The starting design is a nanobody of 118 residues, modelled against a thioredoxin from candidate phyla bacteria. It sits against a helix of the target and the loop just before it, making contact through its framework as well as its CDR2 and CDR3 loops.

Target sequence: MILLTDENFKEEIQNSQKPMLVDFWSAHCLPCFMLFPVLEKLSEEYKDRALFAKLNIDESPNTARDYEIDRIPLVLLFKEGKLAGGFVGFQPEETVKEWLEKNLAQ

Starting nanobody: QVKLEESGGGLVQAGGSLRLSCAASGRTSSILGMGWFRQTPGKERELVAAINVATGDTHYADSVKGRFTISRDNAKSTVYLQMNSLKPEDTAVYYCAALLGPLLEEYWGPGTQVTVSS

Co-folded model of the target and the binder:
């Protein structure tokens, strides 16, 4: 997964040639770490259709503030630099796949 | 409700090994995942390792990859942390945590001290 920070977030989102799914996480969040294996597996399965990225909100507070992040894990989908959808909290793989199919379809 | 109790902490020399155990009791059938966190003085708790109960999928902090292994006893509601090649910077209080469904409630143990001397 791509590492996003306050320094590269805007550029990576704006310049992405595919939809970009961003996982906002913290080192203090058990559900965040249960979600990582799910997203890592799906990032391989969906590599031709989307980019998968992560941002540690403890280390990138400006981006966390810009999106008013108060609940994690938060997963946001960006298409052509614009917010296109998201979900909050741990979800099992099958639920995330279902969400991706719906949100990656045009 | 779930109650978590850690054991296996103690003093060990650098390069040594310890095995932590976390026994869960109560509504253990509702547990979706378990993990180990650690806290050093002046810092917030941080993840060490997590395991998904249904799938067995694991995740590790970068600082412990290749040295620590999380595992679960299928017959018991017990999770383990095997800690090898211990370093002084691994010194911390280690906490067991559980995530319960469907409401995604988090439960924490009281913690166990691990001290790694140089």
């Amino acid at each position: 997964m791509i590492l996003l920070t306050d320094e590269n977030f805007k550029e990576e989102i704006q310049n992405s040639q595919k939809p970009m799914l961003v996982d906002f996480w913290s080192a203090h969040c058990l559900p965040c770490f249960m979600l990582f294996p799910v997203l890592e597996k799906l990032s391989e399965e969906y590599k031709d259709r989307a980019l998968f990225a992560k941002l540690n909100i403890d280390e990138s507070p400006n981006t966390a503030r810009d999106y008013e992040i108060d609940r994690i894990p938060l997963v946001l989908l960006f298409k052509e630099g614009k917010l296109a959808g998201g979900f909050v909290g741990f979800q099992p793989e099958e639920t995330v796949k279902e969400w991706l199919e719906k949100n990656l379809a045009q | 409700q779930v109650k978590l109790e850690e054991s296996g902490g103690g003093l060990v020399q650098a390069g040594g090994s310890l095995r932590l155990s976390c026994a869960a009791s109560g509504r253990t059938s509702s547990i979706l995942g378990m993990g180990w966190f650690r806290q050093t003085p002046g810092k917030e708790r941080e993840l060490v390792a997590a395991i998904n109960v249904a799938t067995g999928d694991t995740h590790y902090a970068d600082s412990v990859k290749g040295r620590f292994t999380i595992s679960r006893d299928n017959a018991k509601s017990t999770v383990y942390l095997q800690m090898n090649s211990l370093k002084p910077e691994d010194t911390a209080v280690y906490y067991c945590a559980a995530l319960l469904g469907p409401l995604l409630e988090e439960y924490w143990g009281p913690g166990t001290q691990v001290t790694v001397s140089s």

Residues are numbered sequentially along each chain, not by an antibody scheme. The binder's framework meets target Ala27, His28, Leu30 and Phe33, CDR2 reaches Phe33, Phe36 and Pro37, and CDR3 covers Pro31 and Met34. Every structure and every effect on binding described here is computed, not measured.

## Round 1: G35S

Binder Gly35, in CDR1, only grazes target Leu30. Changing it to serine is predicted to be deleterious, so glycine stays. The variant cannot be placed reliably on the target, perhaps because even a small side chain crowds this spot.

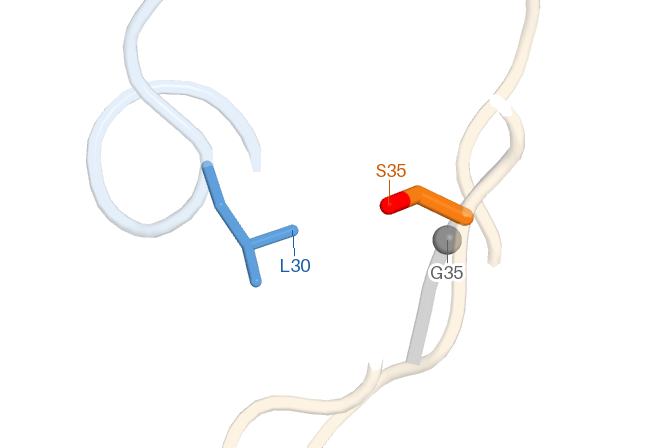
G35S beside target Leu30, with the old residue in gray, the new one in orange and the target's residues in blue. Dashes in these pictures mark polar contacts in a single prediction; the text follows the consensus of the predictions, so the two can differ.

## Round 2: G33F and L99F

Two phenylalanines go into the binder, replacing Gly33, which brushes target Leu30 and Met34, and Leu99, which rests on Pro31 and Met34. The pair is predicted to be strongly deleterious and is dropped. No convincing pose emerges, and either ring could be too bulky.

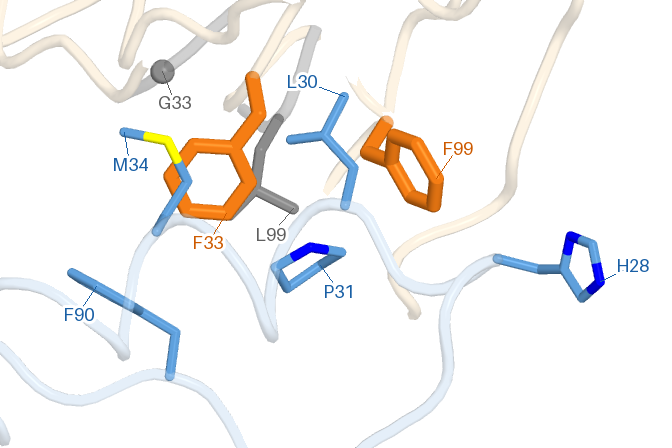
G33F and L99F with target His28, Leu30, Pro31, Met34 and Phe90.

## Round 3: G33F

Binder Gly33, at the edge of target Leu30 and Met34, now changes alone. The prediction is again strongly deleterious, with no dependable pose. This ring is enough to do the damage, suggesting that CDR1 needs glycine's small size or backbone flexibility here.

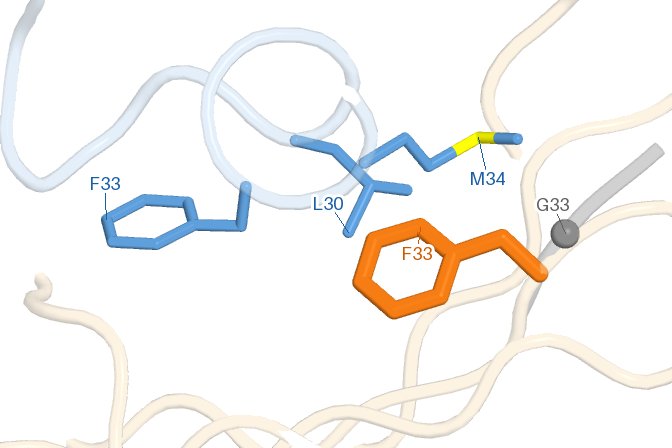
G33F near target Leu30, Phe33 and Met34.

## Round 4: L32F, T58S and L104S

Three lightly engaged binder residues change: Leu32 skims target Met34, Thr58 skims Pro37, and Leu104 skims Phe90. Together the mutations are predicted to be beneficial, and all three carry forward.

Phe32 lies against target Met34 and Phe90, Ser58 still only brushes Pro37, and Ser104 has no lasting contact. Elsewhere, binder Ala50 gains target Phe33, and binder Leu47 and Leu99 gain Leu30, though Leu99 leaves Met34. Better hydrophobic coverage may help, but no single mutation can take the credit.

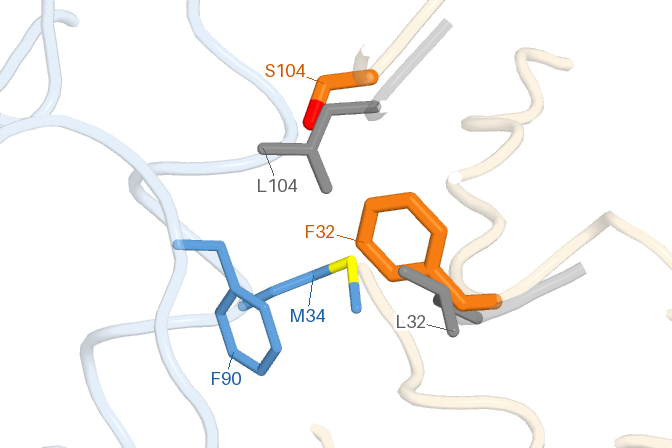
L32F and L104S with target Met34 and Phe90.

## Round 5: L99S

Binder Leu99, now pressed against target Leu30 and Pro31, shrinks to serine. This is predicted to be beneficial, giving a new best design so far.

Ser99 keeps Pro31, while binder Pro102 settles onto target Gly89 and Phe90 and forms a hydrogen bond with Phe90, backbone to backbone. Binder Leu47 loses its bond to target Ala27 and its contact with Leu30, and binder Ala50 leaves Phe33. The smaller side chain probably lets CDR3 lie closer, outweighing those losses.

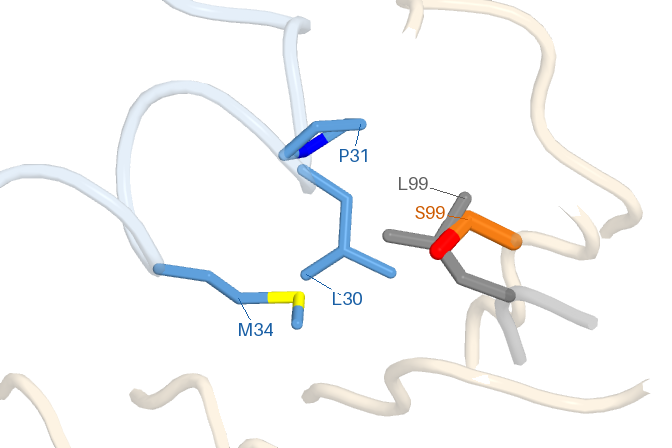
L99S alongside target Leu30, Pro31 and Met34.

## Round 6: G35K

Lysine replaces binder Gly35, still in faint contact with target Leu30. The effect is predicted to be strongly deleterious, and glycine remains. No reliable pose is found. A long, charged side chain likely has neither room nor a partner beside that leucine.

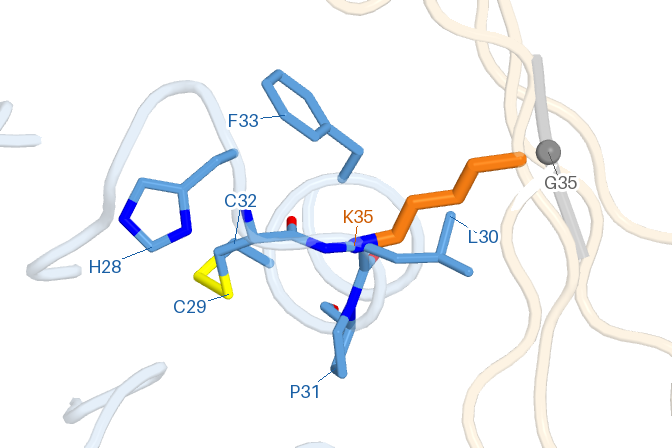
G35K laid onto the earlier design's pose, with target His28 through Phe33.

## Round 7: H59W and S99V

Binder His59 spans target Phe33, Phe36 and Pro37, and binder Ser99 touches Pro31. Enlarging both is predicted to be strongly deleterious, so neither change is kept.

Trp59 holds only Phe33. Val99 adds target Leu30, but binder Pro102 loses its hold on Gly89 and Phe90. That echoes the earlier leucine and hints that bulk at position 99 displaces CDR3, although the tryptophan may share the blame.

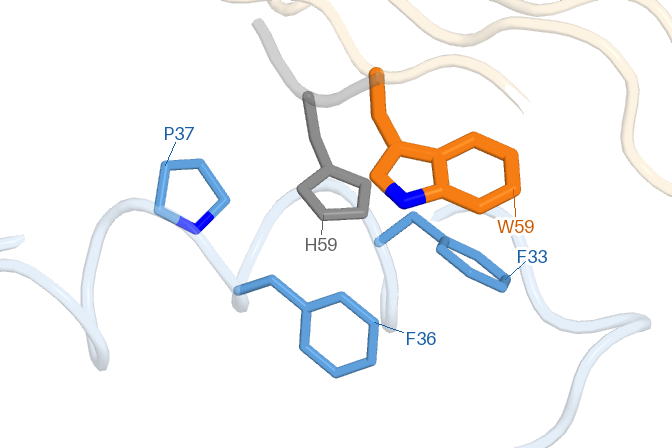
H59W facing target Phe33, Phe36 and Pro37.

## Round 8: G35L, S99F and L103N

In the binder, Gly35 grazes target Leu30, Ser99 meets Pro31, and Leu103 leans on Arg71. The triple mutation is predicted to be deleterious and is set aside.

The pose shifts. Leu35 and Phe99 both reach target Leu30 and Met34, with Phe99 also on Pro31 and Phe90, while Asn103 has no stable partner. Binder Phe37, Asn52 and His59 each lose a contact, so local gains seem to come at the expense of the overall fit.

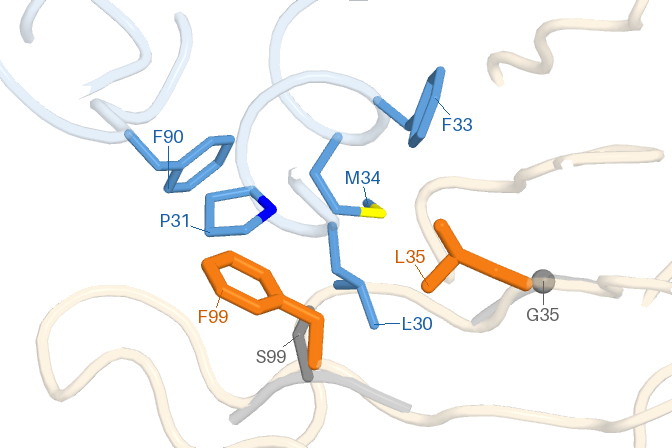
G35L and S99F with target Leu30, Pro31, Phe33, Met34 and Phe90, the old binder laid onto the new pose.

## Round 9: N52Y

Asn52, in the binder's CDR2, sits against target Met34. Tyrosine here is predicted to be beneficial and joins the best design so far. It keeps Met34 and adds target Phe90, while binder Glu106 picks up Cys29. A ring plausibly suits these greasy neighbours better than a polar amide does.

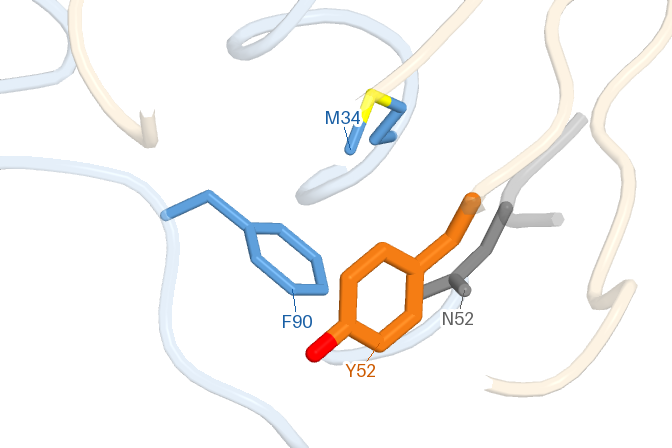
N52Y next to target Met34 and Phe90.

## Round 10: G35S and S104Y

Binder Gly35 borders target Leu30. Binder Ser104 has by now nestled against target Cys29 and Ile72, sharing a backbone hydrogen bond with the latter. Mutating both is predicted to be strongly deleterious, and the pair is discarded.

There is no trustworthy pose. Tyrosine may overfill the serine's site, but G35S was already unfavorable alone, so the tyrosine's share is uncertain.

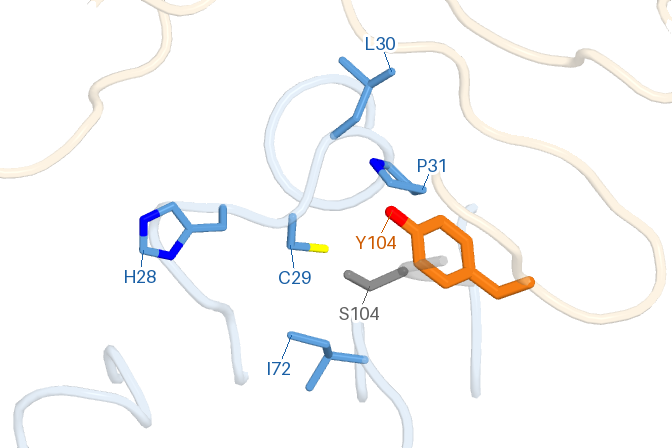
S104Y laid onto the earlier design's pose, with target His28 through Pro31 and Ile72.

## Round 11: F32L

Binder Phe32, lying on target Met34 and Phe90, returns to leucine. The reversal is predicted to be beneficial and is kept.

Leu32 holds both contacts, binder Tyr52 extends to target Pro92, and binder Ala50 regains Phe33. Leucine may leave more room for the tyrosine on the same patch. A mutation accepted as part of a group can be worth revisiting once its neighbours change.

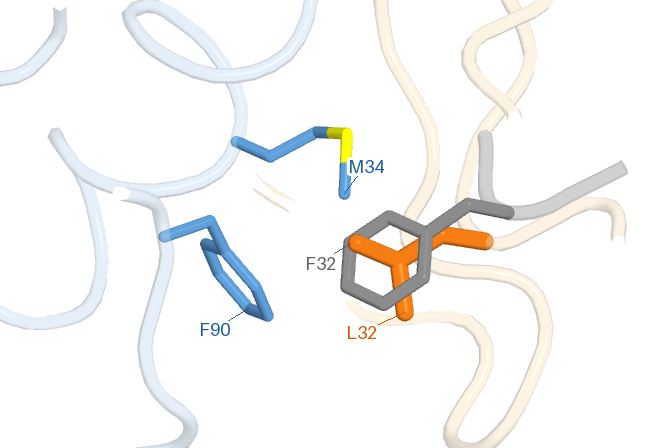
F32L with target Met34 and Phe90.

## Round 12: Y52K and P102N

Binder Tyr52 covers target Met34, Phe90 and Pro92, and binder Pro102 lies along Gly89 and Phe90. Replacing the two is predicted to be strongly deleterious, so both stay.

Lys52 retains only Phe90, and Asn102 makes just glancing contacts. The backbone bond to Phe90 passes to binder Gly101. Lost nonpolar packing and a floppier CDR3 are both plausible causes, and this round cannot separate them.

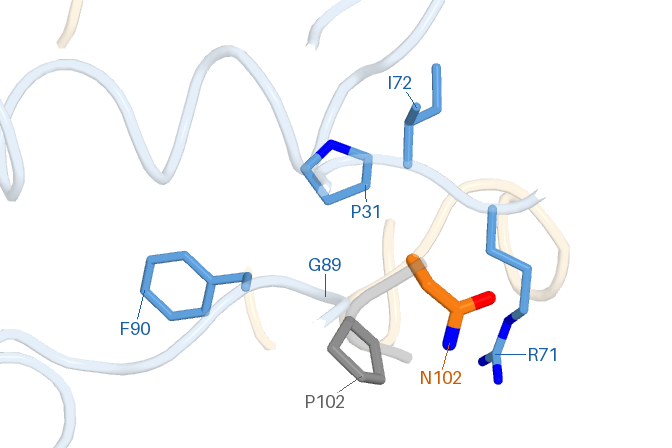
P102N among target Pro31, Arg71, Ile72, Gly89 and Phe90.

## Round 13: E106Q

Binder Glu106 touches target Leu30 and hydrogen bonds to its backbone. Glutamine is predicted to be neutral, leaving the best design so far unchanged. It bonds to the backbone of target His28 instead, apparently an even trade.

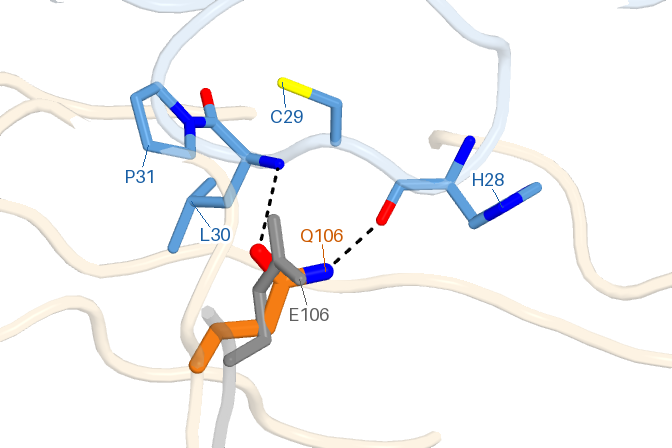
E106Q beside target His28, Cys29, Leu30 and Pro31.

## Round 14: Y52V

Valine replaces binder Tyr52 over target Met34, Phe90 and Pro92. The predicted effect is neutral, and tyrosine is retained. Val52 keeps Met34 and Phe90 but gives up Pro92, and several other contacts rearrange. Nonpolar contact with the first two seems to matter more than having a ring.

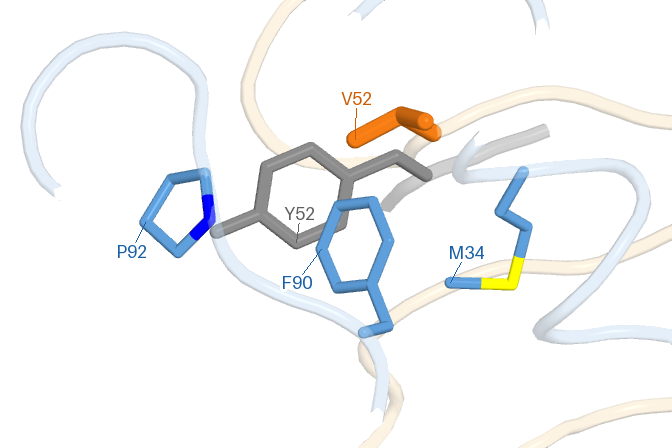
Y52V with target Met34, Phe90 and Pro92.

## Round 15: D57T and E106Q

Binder Asp57 has no consistent contact at this stage, while Glu106 still bonds to the backbone of target Leu30. The combination is predicted to be beneficial, and both mutations are adopted.

Thr57 rests on target Pro37, and Gln106 bonds to the backbones of His28 and Leu30. Because E106Q alone was neutral on the same design, the gain likely comes from D57T or from the pairing. Threonine offers the proline a methyl group and removes a negative charge that came near target Glu93 in some variants.

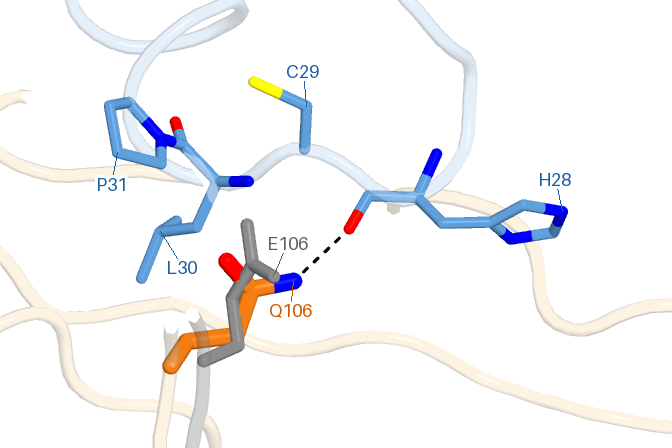
E106Q shown with target His28 through Pro31.

## Round 16: S58N, L103N and S104A

In the binder, Ser58 brushes target Pro37, Leu103 lies on Arg71 and Val88, and Ser104 holds Cys29 and Ile72. Changing all three is predicted to be deleterious, and none is kept.

Asn58 remains peripheral, but Asn103 and Ala104 have no lasting contacts, and the backbone bond to target Ile72 disappears. The release of this stretch of CDR3 is the likeliest explanation.

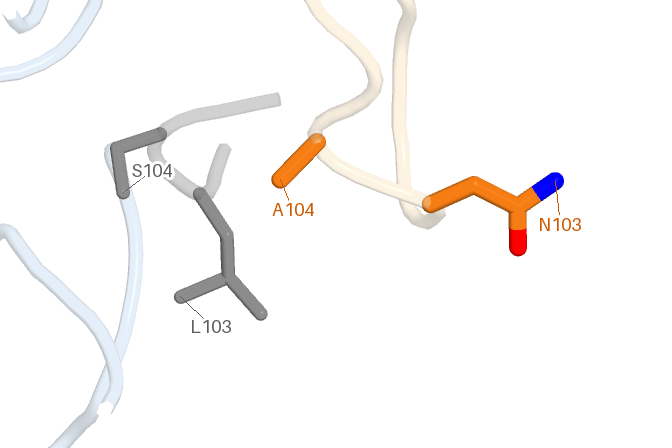
L103N and S104A, with the old binder laid onto the new pose.

## What this target wants

The best design overall comes from round 15. It carries N52Y, D57T, T58S, L99S, L104S and E106Q, has a confidently modelled interface, and is predicted to bind far better than the start.

Final nanobody: QVKLEESGGGLVQAGGSLRLSCAASGRTSSILGMGWFRQTPGKERELVAAIYVATGTSHYADSVKGRFTISRDNAKSTVYLQMNSLKPEDTAVYYCAASLGPLSEQYWGPGTQVTVSS

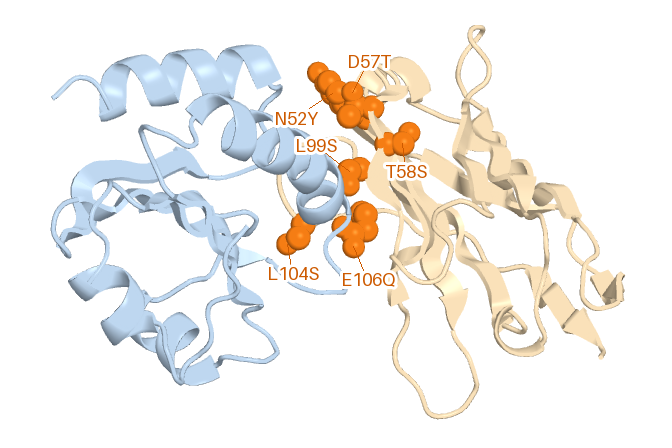
The final complex, with the target in pale blue, the binder in pale orange and side chains that differ from the start as orange spheres.

The predictions favor nonpolar coverage of target Met34 and Phe90, with leucine at binder position 32 and tyrosine or valine at 52. Along target Phe33, Phe36 and Pro37, they favor keeping binder His59 and placing an uncharged threonine at 57. Binder Phe37, Glu44, Leu47 and Ala50 supply contacts around target His28, Leu30 and Phe33, though none was varied.

In CDR3, the predictions favor a small serine at 99, followed by Pro102, Leu103 and Ser104. This arrangement lets the loop's backbone pair with target Phe90 and Ile72. Position 106 takes glutamine or glutamate, either of which can hydrogen bond to the target's backbone.

They disfavor replacing binder Gly33 or Gly35, since every variant that did so fared worse. Bulk at 59, 99 or 104, lysine at 52 and asparagine at 102 or 103 also look best avoided, although that evidence comes mostly from combined mutations.